# Shaping a minibinder against TrmO

This site on TrmO, the tRNA (N6-threonylcarbamoyladenosine(37)-N6)-methyltransferase from Nitrososphaerota, poses a problem of mixed chemistry. Aromatic and aliphatic side chains lie among charges of both signs, spread over strands, loops and a stretch of helix. A binder has to make up for the water it displaces from all of them.

The target sequence: MFVKIGEVIHGFSDDYVRENSGRIEGYVRVFDEYAEGLEGIEEYSHLFLLSFLDKISEDKRRILKIKPRRLLRLGYSEEQLPEVGVLSSDSPIRPNPIGLTLVKLINREKTLLHVYGLDLFNKTPIIDIKPFRETYTTSEFKVPNWVMEYDRKQNRL

The starting 66-residue minibinder: QRKERALEFLLRAYPYYLEARELAKRRNDDDDDDDDDDGYGGYDSVDDIDENFRELKDTVLEEILQ

Predicted starting complex, target first:
């Protein structure tokens, strides 16, 4: 069982978020009850946010395989879409719709964290915050080709 | 510094709010409200857009700038 410790505040529409995912500036409000947990947080430049994607219906939480439809924007046809397991993707359609978001911490005002890099709808529940550290990095890694192609398009080279 | 950055952000967000509001007004007559690609989220109403931006404005002006 998770508790909600805060929420996203940026004032943008869901459409704006879909179109600008990962590039959204805004705030994470941490509720006063948990504010002591922010001690020392300003010494970090980057944070992971763990969120609950509360717009996923219960019946969609039973889906275990998906076809990544965002690939259609890269020129894939419907027939070319790979079918992948939801745990092998970052789809919000999954048994526990937990979002993982890396943000840059711009500054803190009381219990408000001013951040950049959000990919979350306004008012999305935050259930945890963990600092980013070098231990999370690696110089070598491998992903499926469809992930690599999508990530290149998102960076806009 | 923190307060100036918050106000600057609010001012940068305002034109996007106006654009979203205008798009939502035009969508009301013809749109199906369950039409996103991966089944996550939907389209905001004008009232939702106004409420979301008002929350940001109040956070900046009443909580941060105070």
């Amino acid at each position: 069982m998770f508790v909600k410790i805060g929420e996203v505040i940026h004032g943008f529409s869901d459409d704006y978020v879909r179109e600008n995912s990962g590039r959204i500036e805004g705030y994470v409000r941490v509720f006063d009850e948990y504010a002591e947990g922010l001690e020392g947080i300003e010494e970090y430049s980057h944070l992971f946010l763990l969120s609950f994607l509360d717009k996923i219906s219960e019946d969609k939480r039973r889906i275990l395989k998906i076809k990544p439809r965002r690939l259609l924007r890269l020129g894939y046809s419907e027939e070319q879409l790979p079918e992948v397991g939801v745990l092998s993707s970052d789809s919000p359609i999954r048994p526990n719709p937990i979002g993982l978001t890396l943000v840059k911490l711009i500054n803190r005002e009381k219990t408000l964290l001013h951040v950049y890099g959000l990919d979350l709808f306004n008012k999305t529940p935050i259930i945890d915050i963990k600092p980013f550290r070098e231990t999370y990095t690696t110089s070598e890694f491998k992903v499926p080709n469809w992930v690599m192609e999508y990530d290149r398009k998102q960076n806009r080279l | 510094q923190r307060k100036e950055r918050a106000l600057e952000f609010l001012l940068r967000a305002y034109p996007y709010y106006l654009e979203a509001r205008e798009l939502a007004k035009r969508r009301n007559d013809d749109d199906d409200d369950d039409d996103d690609d991966d089944g996550y989220g939907g389209y905001d109403s004008v009232d939702d857009i106004d409420e979301n931006f008002r929350e940001l404005k109040d956070t900046v002006l009443e909580e941060i700038l105070q």

All structures and binding outcomes here are computed predictions, with no experimental measurements behind them. Each step modifies the current lead, meaning the best design so far. Residues belong to the binder unless labelled as the target's.

## 1. E63→R

Following E63→R, the binder is predicted to bind less tightly than the starting design. E63, on helix 2, forms a salt bridge with target R29. Arginine reaches target L112 but puts a positive charge beside that same R29, so repulsion is a likely cost. The starting design remains the current lead.

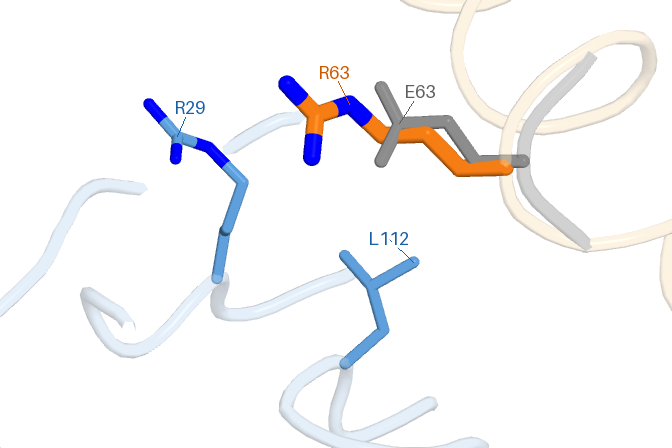
E63→R near target R29 and L112, with the old side chain gray, the new one orange and target residues blue. Each close-up shows one of several predicted models, with close polar atoms joined by dashes; the text follows the consensus of the predictions, so the two can differ.

## 2. A20→L + D36→E + D37→M + E63→D

This combination seems to hurt predicted binding and is dropped. L20 leans on target S13, while loop residues 36 and 37 go from marginal contacts to no stable ones. The shorter D63 gives up target R29 and hydrogen-bonds to target Y27 and N107, close to the negative charge of target E109. The whole binder shifts, and R27 loses its salt bridge with target D15. No single substitution can be blamed.

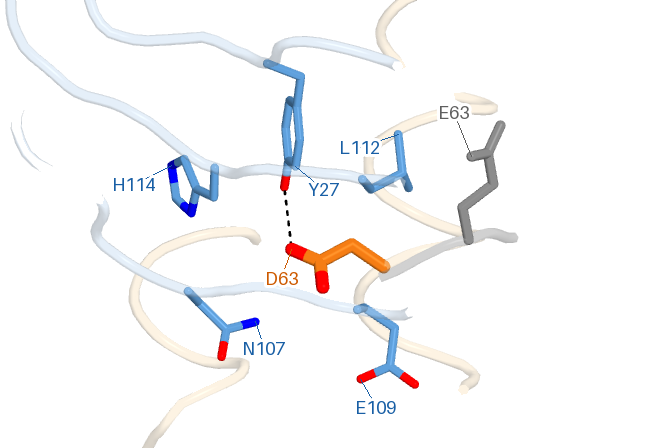
E63→D near target Y27, N107 and E109, with the old binder laid onto the new pose.

## 3. R2→S + I49→V

The calculations predict stronger binding for this pair, which becomes the current lead. In the N-terminal loop, R2 pairs with target E42 and bonds to the backbone of target R108. Serine stays against target N107 and hydrogen-bonds to target E109, which also gains a salt bridge from K3. Position 49 only grazes target S13 either way. The rearranged terminus looks the likelier cause, though the substitutions are not tested separately.

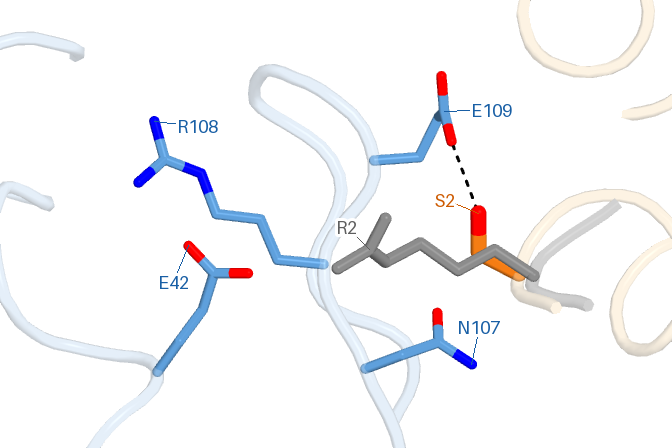
R2→S beside target E42, N107, R108 and E109.

## 4. Y40→I + Y43→F + E63→G + I64→N

With these four substitutions, the binder is expected to bind far less tightly. Loop residue Y40 spans target L53, K55, I56, P92 and F121, and isoleucine misses the first two. G63 cannot pair with target R29, and N64 loses the isoleucine's contacts with target Y27 and L112. Position 43 stays peripheral. Several losses probably add up, and the current lead stands.

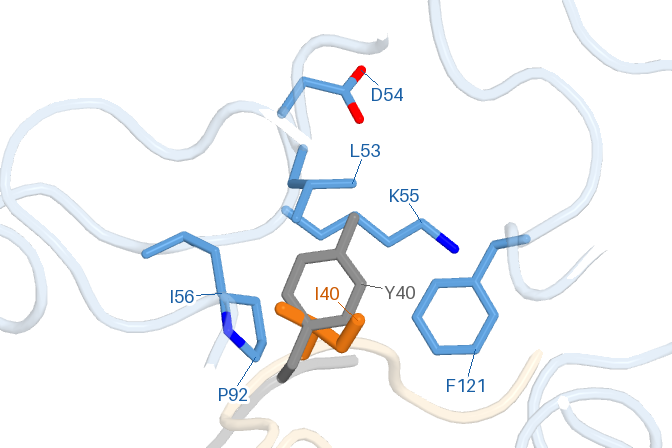
Y40→I among target L53, K55, I56, P92 and F121.

## 5. E55→D

E55→D seems to help modelled binding and is carried forward. On helix 2, the glutamate touches target I9, hydrogen-bonds to target N122 and pairs with target K123, but sits near the acidic target E7. Aspartate keeps the hydrogen bond and still touches the lysine. Being one methylene shorter, it plausibly escapes the repulsion.

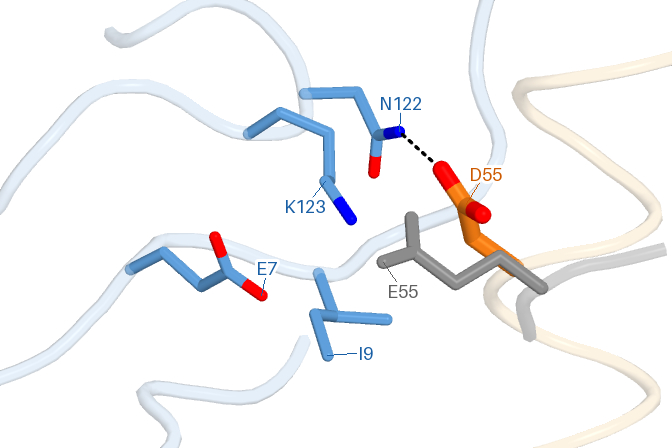
E55→D with target E7, I9, N122 and K123.

## 6. L65→S

L65→S is predicted to weaken binding greatly, so it is discarded. Neither side chain makes lasting contact with the target from this end of helix 2. Elsewhere, D44, N52 and D55 lose hydrogen bonds to target D15, F12 and N122, respectively. The local contacts do not explain why.

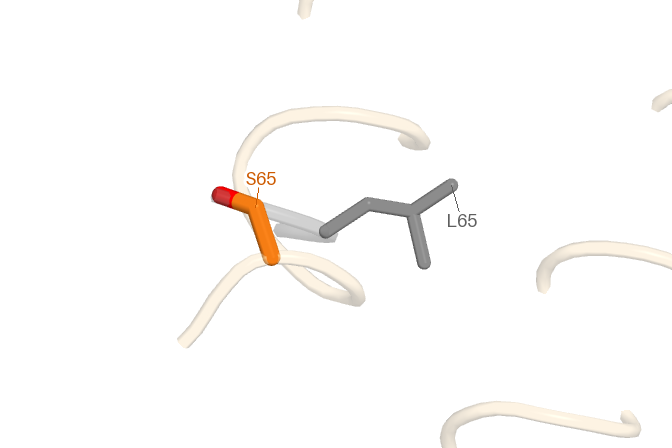
L65→S, with no target residue close enough to draw.

## 7. S2→R + D44→Y

After this pair of substitutions, computed binding is much weaker, and the current lead is unchanged. The restored R2 forms a salt bridge with target E109. Loop residue D44 hydrogen-bonds to the backbone of target D14 and D15, despite their like charges. Tyrosine still bonds to target D14 but loses both backbone interactions. A compact acceptor may fit better, although the arginine could share the blame.

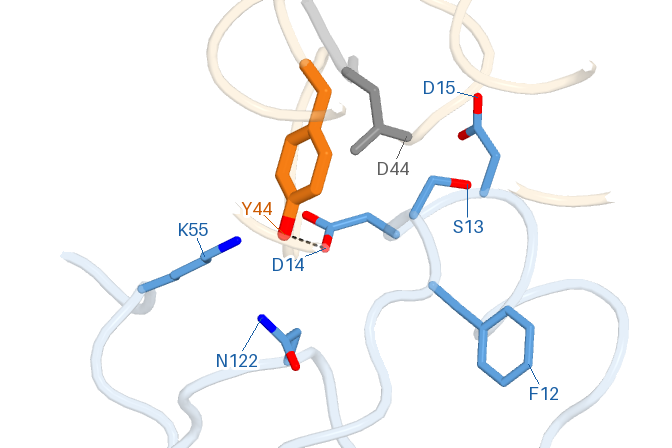
D44→Y near target S13, D14 and D15.

## 8. R12→Y + N52→L

These changes appear to hurt predicted binding badly and are not kept. In the current lead, R12 on helix 1 pairs with target E25, while N52 on helix 2 hydrogen-bonds to target N122 and the backbone of target F12. Tyrosine lacks the charge and leucine the amide, so two polar anchors may be gone. The variant cannot be placed reliably on the target, leaving its contacts unknown.

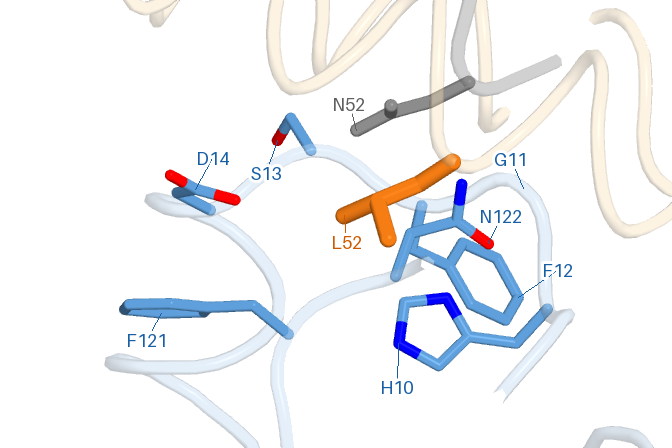
N52→L near target G11, F12 and N122, with the variant laid onto the earlier design's pose.

## 9. Y16→P + D47→S + T59→V + E63→I

The calculations predict stronger binding, and all four substitutions enter the current lead. T59 and E63 both make polar contacts with target R29. Their replacements settle against target Y27 and L112, with V59 also reaching target I9 and I63 reaching target E109. E62 takes over the salt bridge to target R29, while I64 loses the contacts that I63 now makes.

P16 touches target F12 and Y16 as the tyrosine did, and position 47 stays off the interface. Covering the hydrophobic strand surface while preserving the charge pair is a reasonable explanation, but no substitution is isolated.

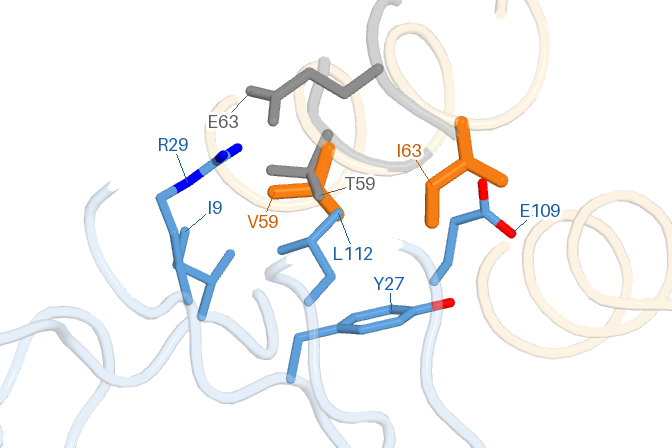
T59→V and E63→I with target I9, Y27, R29, E109 and L112.

## 10. S2→T + A13→V + L56→S + V59→Y

Following these substitutions, the binder is expected to bind far less tightly, so the current lead stays. S56 trades leucine's packing against target H10 and Y27 for a hydrogen bond to target N122. Y59 bonds to target R29 but leaves target Y27 and L112. T2 disengages, and although V13 still touches target F12, F9 no longer does. Disturbed hydrophobic packing on both helices is a plausible cause.

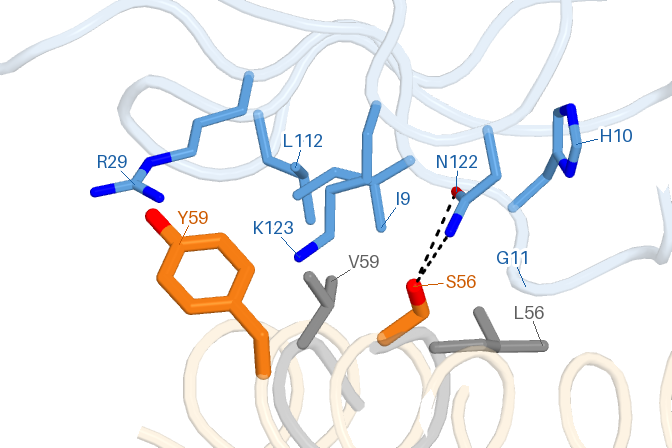
V59→Y and L56→S with target I9, H10, R29, L112 and N122.

## 11. S2→A

S2→A seems to do little to predicted binding. Alanine loses the hydrogen bonds to target N107 and E109 but still rests against the latter. Those bonds apparently add little, perhaps because water competes for them. The current lead keeps serine.

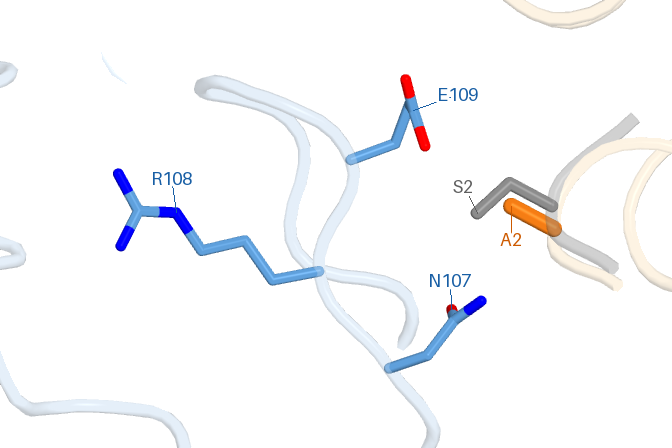
S2→A beside target N107, R108 and E109.

## 12. A20→D + I63→M

This pair is computed to weaken binding and is dropped. On helix 1, D20 hydrogen-bonds to target S13, which alanine only brushes. M63 retains target Y27 and L112 but loses target E109. The cost could come from desolvating the aspartate or from replacing a branched side chain with a more flexible one.

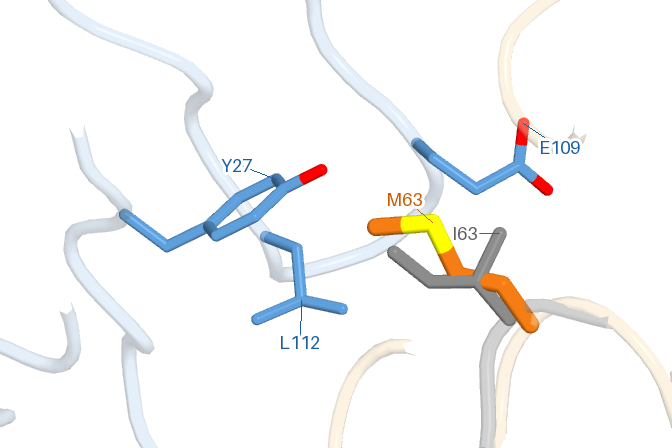
I63→M with target Y27, E109 and L112.

## 13. Y40→D

With Y40→D, the binder is predicted to bind about as tightly as the current lead, which is retained. All the tyrosine's contacts disappear, as does the backbone hydrogen bond from G42 to target R18. Aspartate instead forms a salt bridge with target K60. Either that compensates, or this loop contributes less than its extensive packing suggests.

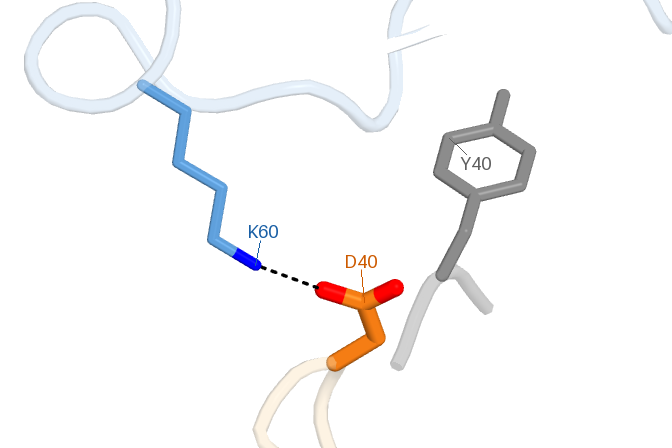
Y40→D with target K60, the old binder laid onto the new pose.

## 14. D44→N

D44→N appears to make no real difference to modelled binding, so D44 stays. Asparagine removes the like charge near target D14 and D15 and still bonds to the backbone of the first, but not the second. Reduced repulsion may offset the lost bond.

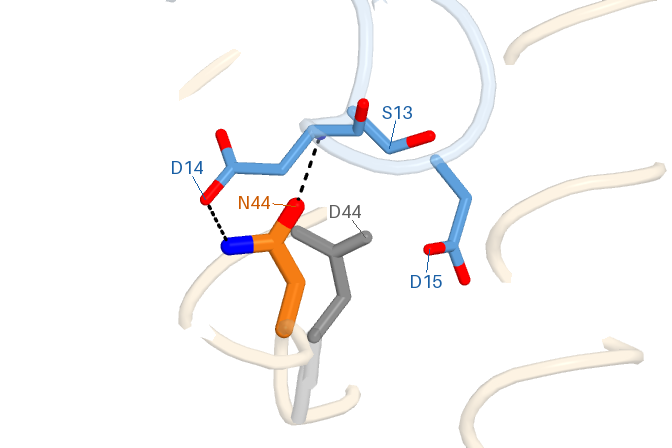
D44→N beside target S13, D14 and D15.

## 15. L65→S

This time, L65→S is predicted to leave binding essentially unchanged, and it is not adopted. Again neither residue holds a target contact, but the distant hydrogen bonds lost in step 6 survive. The same substitution can evidently fare differently in another background, or the predictions themselves may vary.

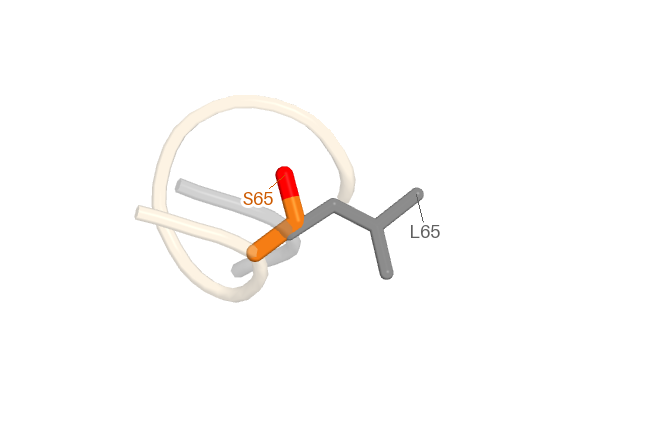
L65→S, without any target residue near enough to show.

## 16. R5→K + Y40→W

Following this pair, expected binding is about the same, and the current lead stands. On helix 1, K5 keeps target I106 but loses target N107, as does S2. W40 keeps target P92 and F121, exchanging target L53, K55 and I56 for target L120. Together with step 13, this suggests that position 40 is tolerant.

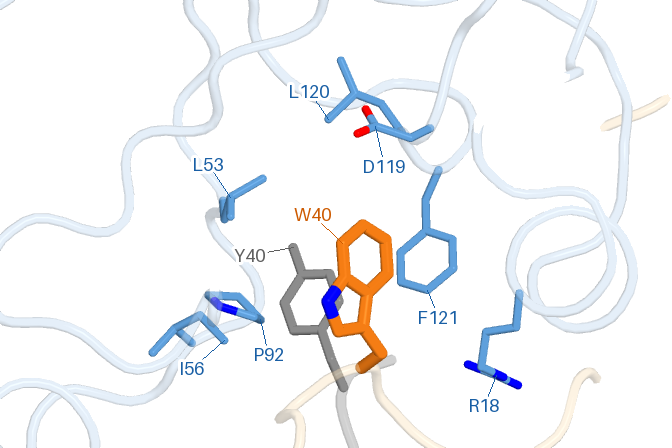
Y40→W among target R18, L53, I56, P92, L120 and F121.

## The best design and what the target wants

The best design comes from step 9 and is predicted to bind far better than the start. It carries R2→S + Y16→P + D47→S + I49→V + E55→D + T59→V + E63→I.

Its sequence: QSKERALEFLLRAYPPYLEARELAKRRNDDDDDDDDDDGYGGYDSVSDVDENFRDLKDVVLEIILQ

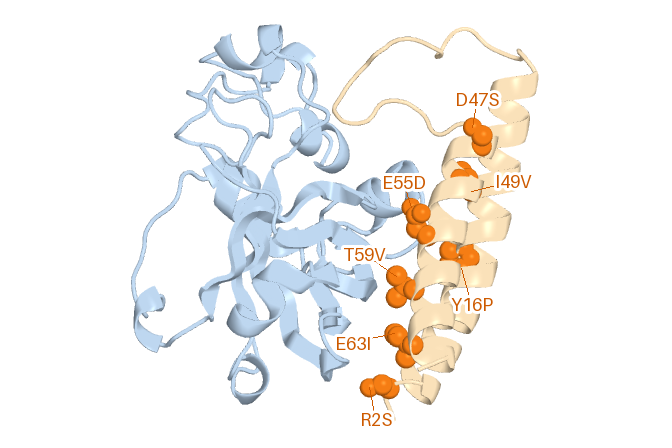
The final complex, with the target pale blue, the binder pale orange and side chains that differ from the start as orange spheres.

The predictions favor an aliphatic face on helix 2, with L56, V59 and I63 covering the patch around target I9, Y27 and L112. From helix 1, F9, A13 and P16 meet target F12. Complementary charges surround this core: R12, R27, D55 and E62 pair with target E25, D15, K123 and R29, respectively.

They also favor compact polar groups, with aspartate over glutamate at 55, aspartate or asparagine at 44, and the amide of N52 against the target backbone. Serine or alanine suits position 2, while position 40 accepts quite different side chains.

The clearest thing to avoid is a positive charge at 63, beside target R29. On evidence from combined substitutions only, the predictions also disfavor a small polar residue at 56, bulky aromatics at 44 or 59, and removing R12 and N52 together.